The target was the response regulatory domain of ethylene receptor 2 from rice (Oryza sativa subsp. japonica). Its site comprised two helices and adjoining loops, where hydrophobic side chains lay among polar and charged ones.

Target sequence: QVILVDSDDTNRAVTHKLLEKLGCLVLSVTSGIQCINSFASAESSFQLVVLDLTMRTMDGFDVALAIRKFRGNCWPPLIVALAASTDDTVRDRCQQAGINGLIQKPVTLAALGDELYRVL

Starting minibinder, 74 residues: SLVGTVVALPELAKMHVGKVQNGESKLSPEQRKAVSREMISSARMYRAALSEKYADKKQELQDLIDKHEAIVNN

Folding the sequences together gives this model.
Amino acid sequence: QVILVDSDDTNRAVTHKLLEKLGCLVLSVTSGIQCINSFASAESSFQLVVLDLTMRTMDGFDVALAIRKFRGNCWPPLIVALAASTDDTVRDRCQQAGINGLIQKPVTLAALGDELYRVL
Amino acid sequence: SLVGTVVALPELAKMHVGKVQNGESKLSPEQRKAVSREMISSARMYRAALSEKYADKKQELQDLIDKHEAIVNN
Repeated sequence: QVILVDSDDTNRAVTHKLLEKLGCLVLSVTSGIQCINSFASAESSFQLVVLDLTMRTMDGFDVALAIRKFRGNCWPPLIVALAASTDDTVRDRCQQAGINGLIQKPVTLAALGDELYRVL
Repeated sequence: SLVGTVVALPELAKMHVGKVQNGESKLSPEQRKAVSREMISSARMYRAALSEKYADKKQELQDLIDKHEAIVNN
């Protein structure tokens, strides 16, 4: 099961459908706080968090750091970030936050599938 | 489990407060308040769900709620 974290209603819906096309069972949430809350209530373990770094709410890097501090950097879930750019600054911040994959927006089915295959 | 997850929410709550207090938040004043309102709601829910034998964790959550209320009321 995958958690999708994206505060934009349109982007979230599109990415949700792309993930379903890849065969994922998807839980979509609108904030990093909702993402954390889902770990509290889940009966099954989540294998992957898809996390939009362009959210205008809480910093997506902080969400990743919080997940990693409690469950460790190598513990499931894996974290794949969606970002406006994939320059070296963004890549370094992802590495420091324990983010395992990075996709430049706009998200395509091919890019999503390739990155999920690489990290899983 | 609820007990295992109670660590991650306080960590995220501390990061938000720290950035606001240090002037490092990139959020607008209204965005900072909205995040803190959501944090208060979640922390209250966790605090209420914890049994009294976790009194230290309940107090930690209350302290964080108080700090986030200061952000909302600023």

The binder met this site mainly through its first and second helices. Each variant was compared with the parent, meaning the best design up to that point. All structures and effects described here came from computational prediction of the interface, and none was measured.

The first variant, E38L, replaced a binder glutamate in helix 2 that hydrogen-bonded to target S31 and lay against target I33. Predicted binding was greatly reduced. The model could not place the variant reliably, but leucine cannot form that hydrogen bond, which may explain the loss.

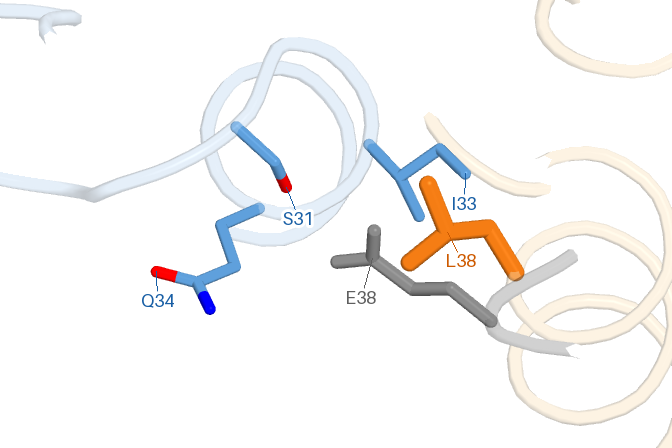
E38L overlaid on the parent's pose, with the old side chain in gray, the new one in orange and target S31, I33 and Q34 in blue. In every panel, a dashed line is a polar contact in that particular model; the description keeps to bonds found in a majority of the models.

In L27M/M39A/S42L, the changes fell on a loop leucine touching target T57 and on helix 2, where M39 contacted target I33 and S42 hydrogen-bonded to target N37. This variant was far less likely to bind, by the model. No dependable pose emerged. Lost packing or a lost hydroxyl could have been responsible, but the changes were not separated.

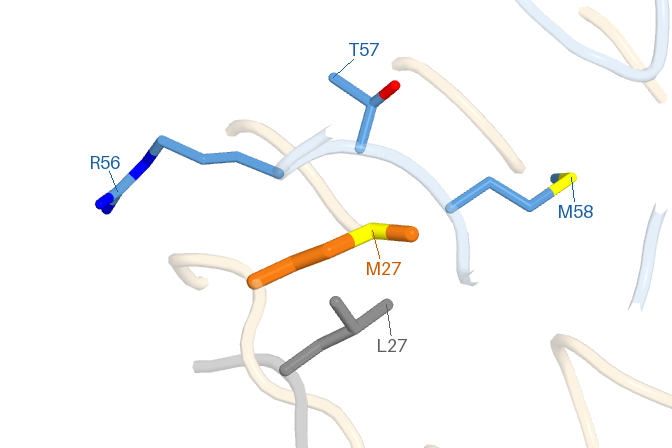
L27M with target R56, T57 and M58.

Y46E exchanged a helix 2 tyrosine that hydrogen-bonded to target N37 and rested on both N37 and A40. The change was predicted to destabilize the complex severely. The binder's placement became uncertain, perhaps because a flexible, charged glutamate could not cover the surface that the aromatic ring had.

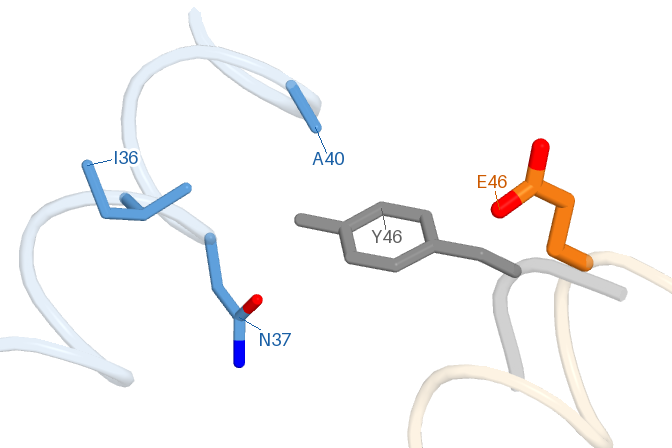
Y46E overlaid on the parent's pose, with target I36, N37 and A40.

G4A/L12I altered helix 1, where G4 grazed target F70 and L12 sat among target I33, M58, D62, V63 and A66. Predicted binding was reduced. The alanine now met F70, but the isoleucine kept only M58, V63 and A66. Binder T5 also lost its hydrogen bond to the target A40 backbone, and binder L9 left target I36. Isoleucine branches closer to the backbone than leucine and may have fitted less well.

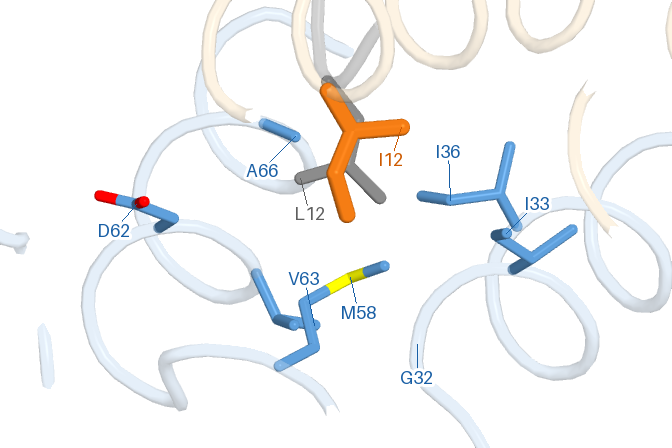
L12I with target I33, M58, D62, V63 and A66.

A8I/Q21E changed two helix 1 residues, an alanine touching target I36 and a glutamine without lasting target contact. The pair was predicted to boost binding and became the parent. Binder I8 reached target I36, F39, A66, I67 and F70, binder V35 gained target T57, and E21 stayed clear of the target. Wider hydrophobic contact was a plausible cause, although the added charge could also have contributed.

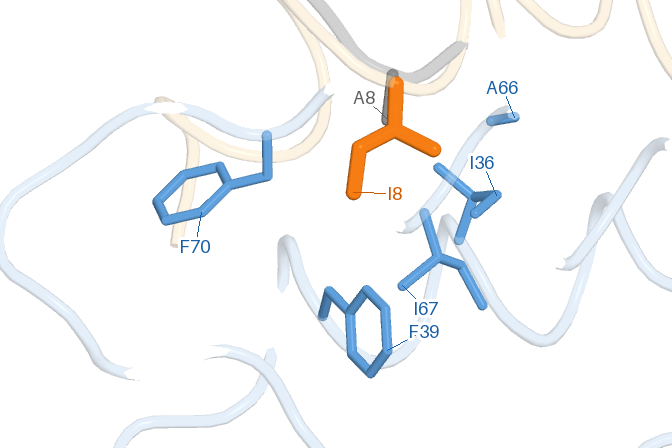
A8I with target I36, F39, A66, I67 and F70.

I8G/M39A/S42Y removed that isoleucine side chain, shortened the methionine beside target I33 and enlarged the serine bonded to target N37. Predicted binding was sharply reduced. The model found no reliable arrangement. Lost hydrophobic surface, a helix loosened by glycine and crowding by tyrosine were all possible causes.

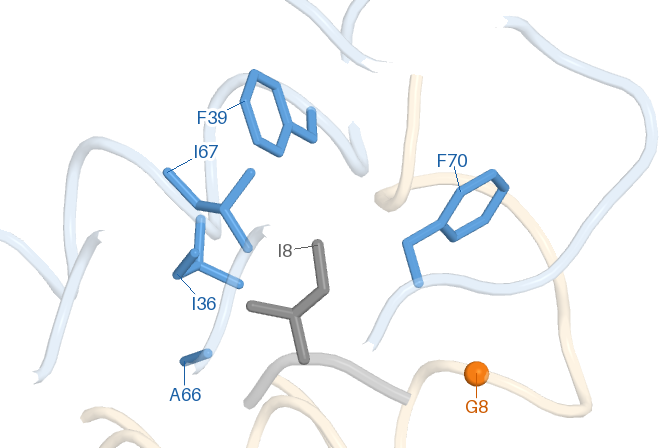
I8G overlaid on the parent's pose, with target I36, F39, A66, I67 and F70.

P10M replaced a helix 1 proline that had no persistent contact with the target. Predicted binding improved, and the change was carried forward. The methionine made no steady contact either, and binder V35 lost target T57, so the contacts did not explain the gain. Because proline lacks the amide hydrogen used in helical hydrogen bonding, its removal may have steadied the helix.

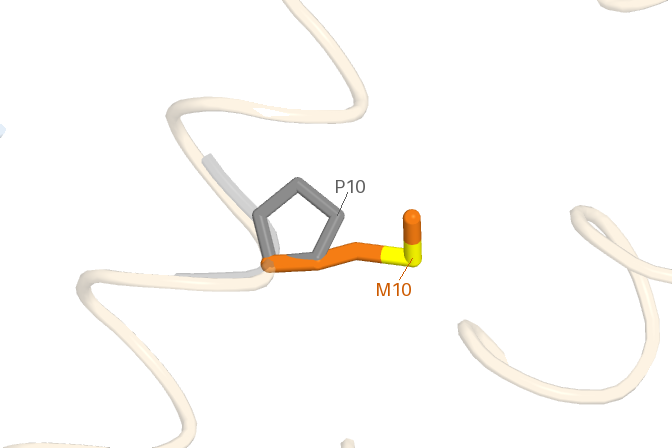
P10M, with no target residue near enough to be drawn.

M15I changed a helix 1 methionine lying against target D62, L65 and A66. Predicted binding was essentially unchanged, and the parent was kept. Isoleucine touched only D62, suggesting that the longer reach of methionine added little.

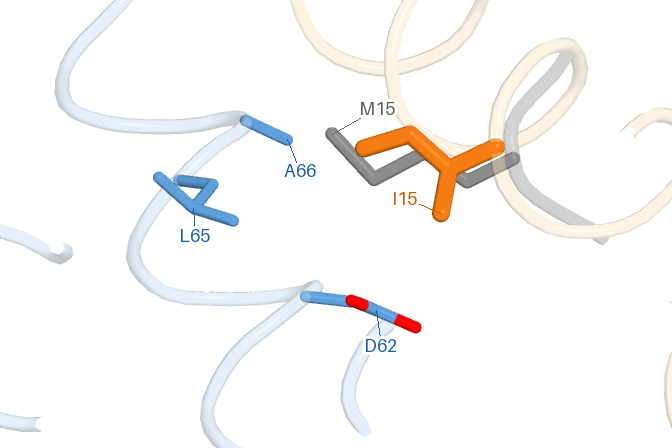
M15I with target D62, L65 and A66.

I8A/M15I/Q31N combined that change with trimming the isoleucine on the target patch around F39 and shortening a helix 2 glutamine that skimmed target R56. By the model, this variant was more likely to bind, and it became the parent. Binder N31 hydrogen-bonded to the R56 backbone and touched target T57, while binder S1 bonded to the target R71 backbone. Binder A8 retained target I36 and F70, I15 retained target D62, and binder L12 lost target V63. The new hydrogen bonds may have outweighed the reduced packing, although neither I8A nor Q31N was tested alone.

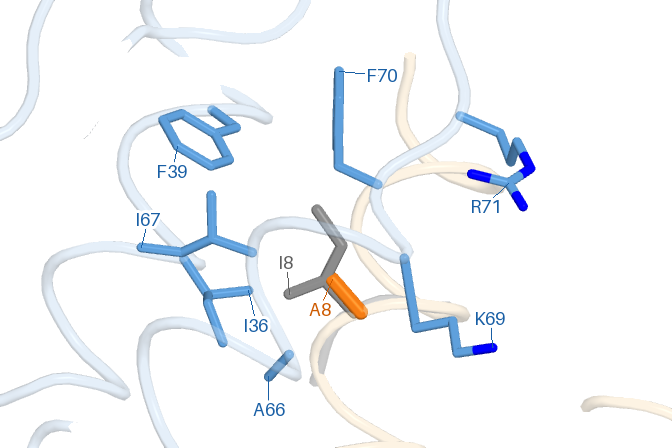
I8A with target I36, F39, A66, I67 and F70.

G4F/L9F put aromatic rings on helix 1 in place of a glycine that brushed target F70 and R71 and a leucine resting on target I36. The pair was predicted to diminish binding. Binder F4 lay against F70 and R71, F9 met target I33 instead of I36, and binder L12 gained target I33 and V63. However, the hydrogen bonds from binder S1 and N31 disappeared, as did the contact of A8 with F70, suggesting that the rings shifted the binder.

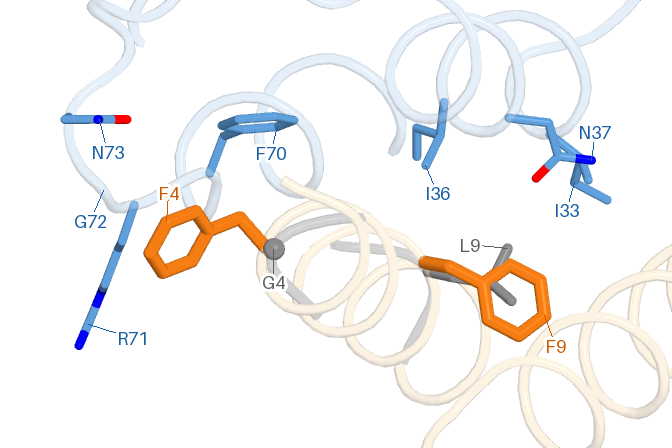
L9F and G4F with target I33, I36, F70 and R71.

T5L/M39W replaced the helix 1 threonine, which touched target I36 and A40 and hydrogen-bonded to the A40 backbone, along with the helix 2 methionine on target I33. A large destabilization of the complex was predicted. Leucine kept the packing and added target F70 but lost the hydrogen bond. Tryptophan stayed on I33, and binder N31 left target T57. The missing hydroxyl, the bulky indole or both may have been responsible.

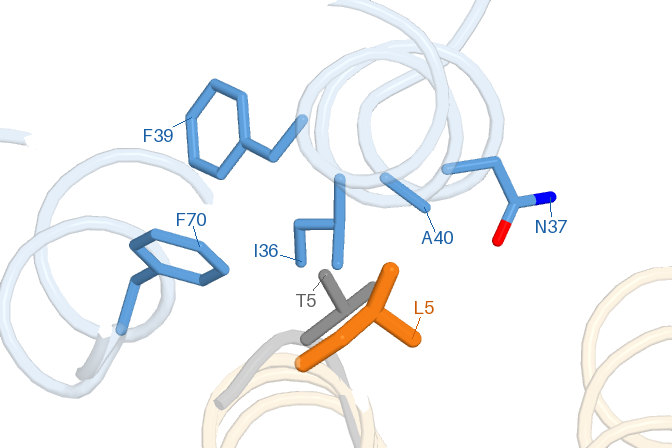
T5L with target I36, A40 and F70.

L27I exchanged the loop leucine beside target T57 for its isomer. Predicted binding stayed about level, and the change was not adopted. Isoleucine preserved the T57 contact, while binder N31 lost its bond to target R56, suggesting that this bond alone was not decisive.

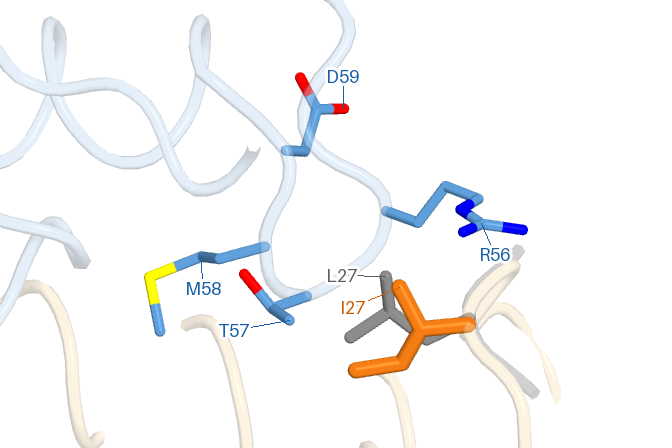
L27I with target R56, T57, M58 and D59.

L12I/L27R changed the same loop residue together with the helix 1 leucine, which in this parent contacted target I36, M58, D62 and A66. The model rated the variant less likely to bind. Arginine hydrogen-bonded to the backbone of target M55 and R56 and lay along R56 and T57, but binder I12 lost D62 and N31 lost its hydrogen bond. Both variants containing L12I thus fell behind, hinting at a preference for leucine, although neither isolated the change.

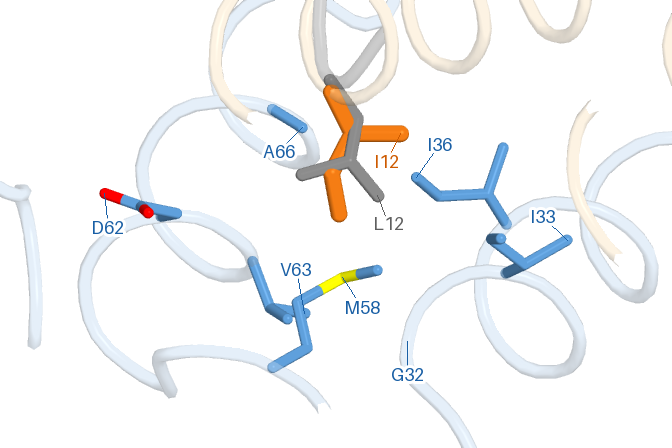
L12I with target I36, M58, D62 and A66.

V7A/A8F/L9M altered consecutive helix 1 residues: V7 lightly touched target K69, A8 met target I36 and F70, and L9 also met I36. Together the changes were predicted to diminish binding greatly. Binder F8 covered the patch that I8 had reached, M9 kept I36, and A7 had no stable contact. Binder E11 gained a salt bridge to K69, but S1 and T5 lost their hydrogen bonds and L12 lost target D62. The large ring may have displaced the helix.

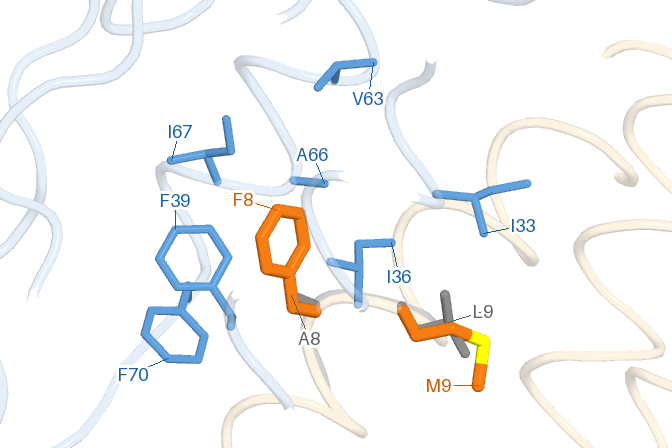
A8F and L9M with target I36, F39, A66, I67 and F70.

A8G/L27I removed the methyl group facing target I36 and F70 and repeated the loop change beside target T57. Predicted binding was reduced. Glycine only grazed the target, binder S1 and N31 lost their hydrogen bonds, and binder L12 traded target I36 for I33 and V63. Since L27I alone had been neutral, glycine was the likely cause, through poorer packing or a more flexible helix.

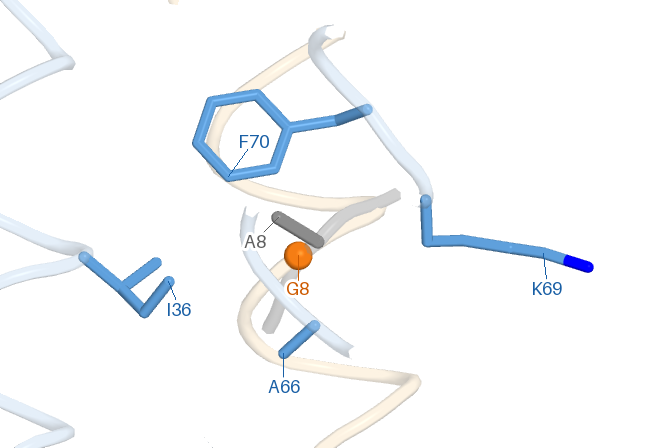
A8G with target I36, A66, K69 and F70.

A8N placed a polar amide at the same position, against target I36 and F70. There was no appreciable change in predicted binding, and alanine was retained. Asparagine contacted target I36 and I67 while binder V7 picked up F70, perhaps offsetting the lost bond between binder S1 and target R71.

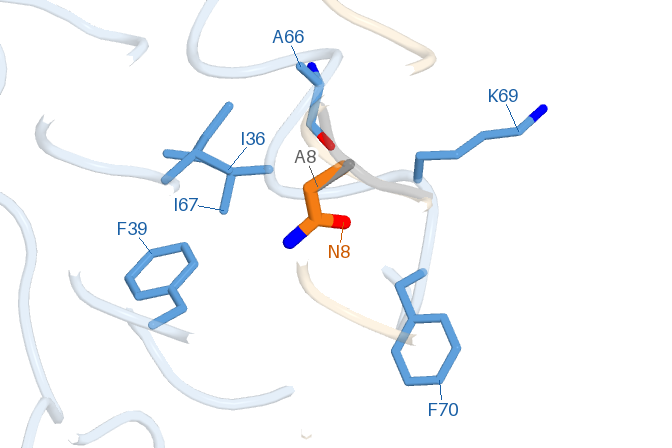
A8N with target I36, I67 and F70.

The best design overall carried P10M/M15I/Q21E/Q31N, with position 8 back at its original alanine. Its interface was modelled with confidence, and its predicted binding was greatly improved over the start.

Final sequence: SLVGTVVALMELAKIHVGKVENGESKLSPENRKAVSREMISSARMYRAALSEKYADKKQELQDLIDKHEAIVNN

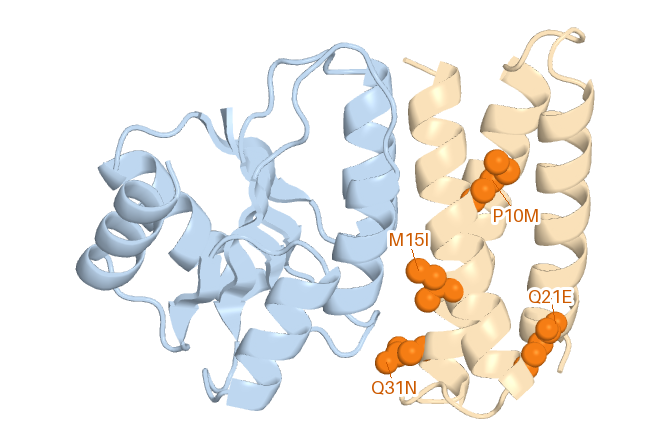
The final complex, with the target in pale blue, the binder in pale orange and side chains that differ from the start as orange spheres.

Overall, the predictions favored modestly sized hydrophobic side chains bordered by polar contacts. On helix 1, they favored leucine at position 12, against target I36, M58, D62 and A66, and alanine at position 8, against target I36 and F70. Asparagine was tolerated at position 8, as was isoleucine in an earlier parent. The best design also kept binder T5 bonded to the target A40 backbone, L9 on target I36, and the untested K19 in salt bridges with target D59 and D62. Position 15 accepted methionine or isoleucine, and loop position 27 accepted leucine or isoleucine.

On helix 2, the clearest predicted preferences were for glutamate at position 38, facing target S31 and I33, and tyrosine at position 46, facing target N37. Support for binder N31 by target R56, M39 on target I33 and S42 by target N37 came only from combined changes. The predictions disfavored proline at position 10, glycine at position 8, and the combinations that brought large aromatic residues into the interface. Added packing generally fared poorly when existing hydrogen bonds were lost with it.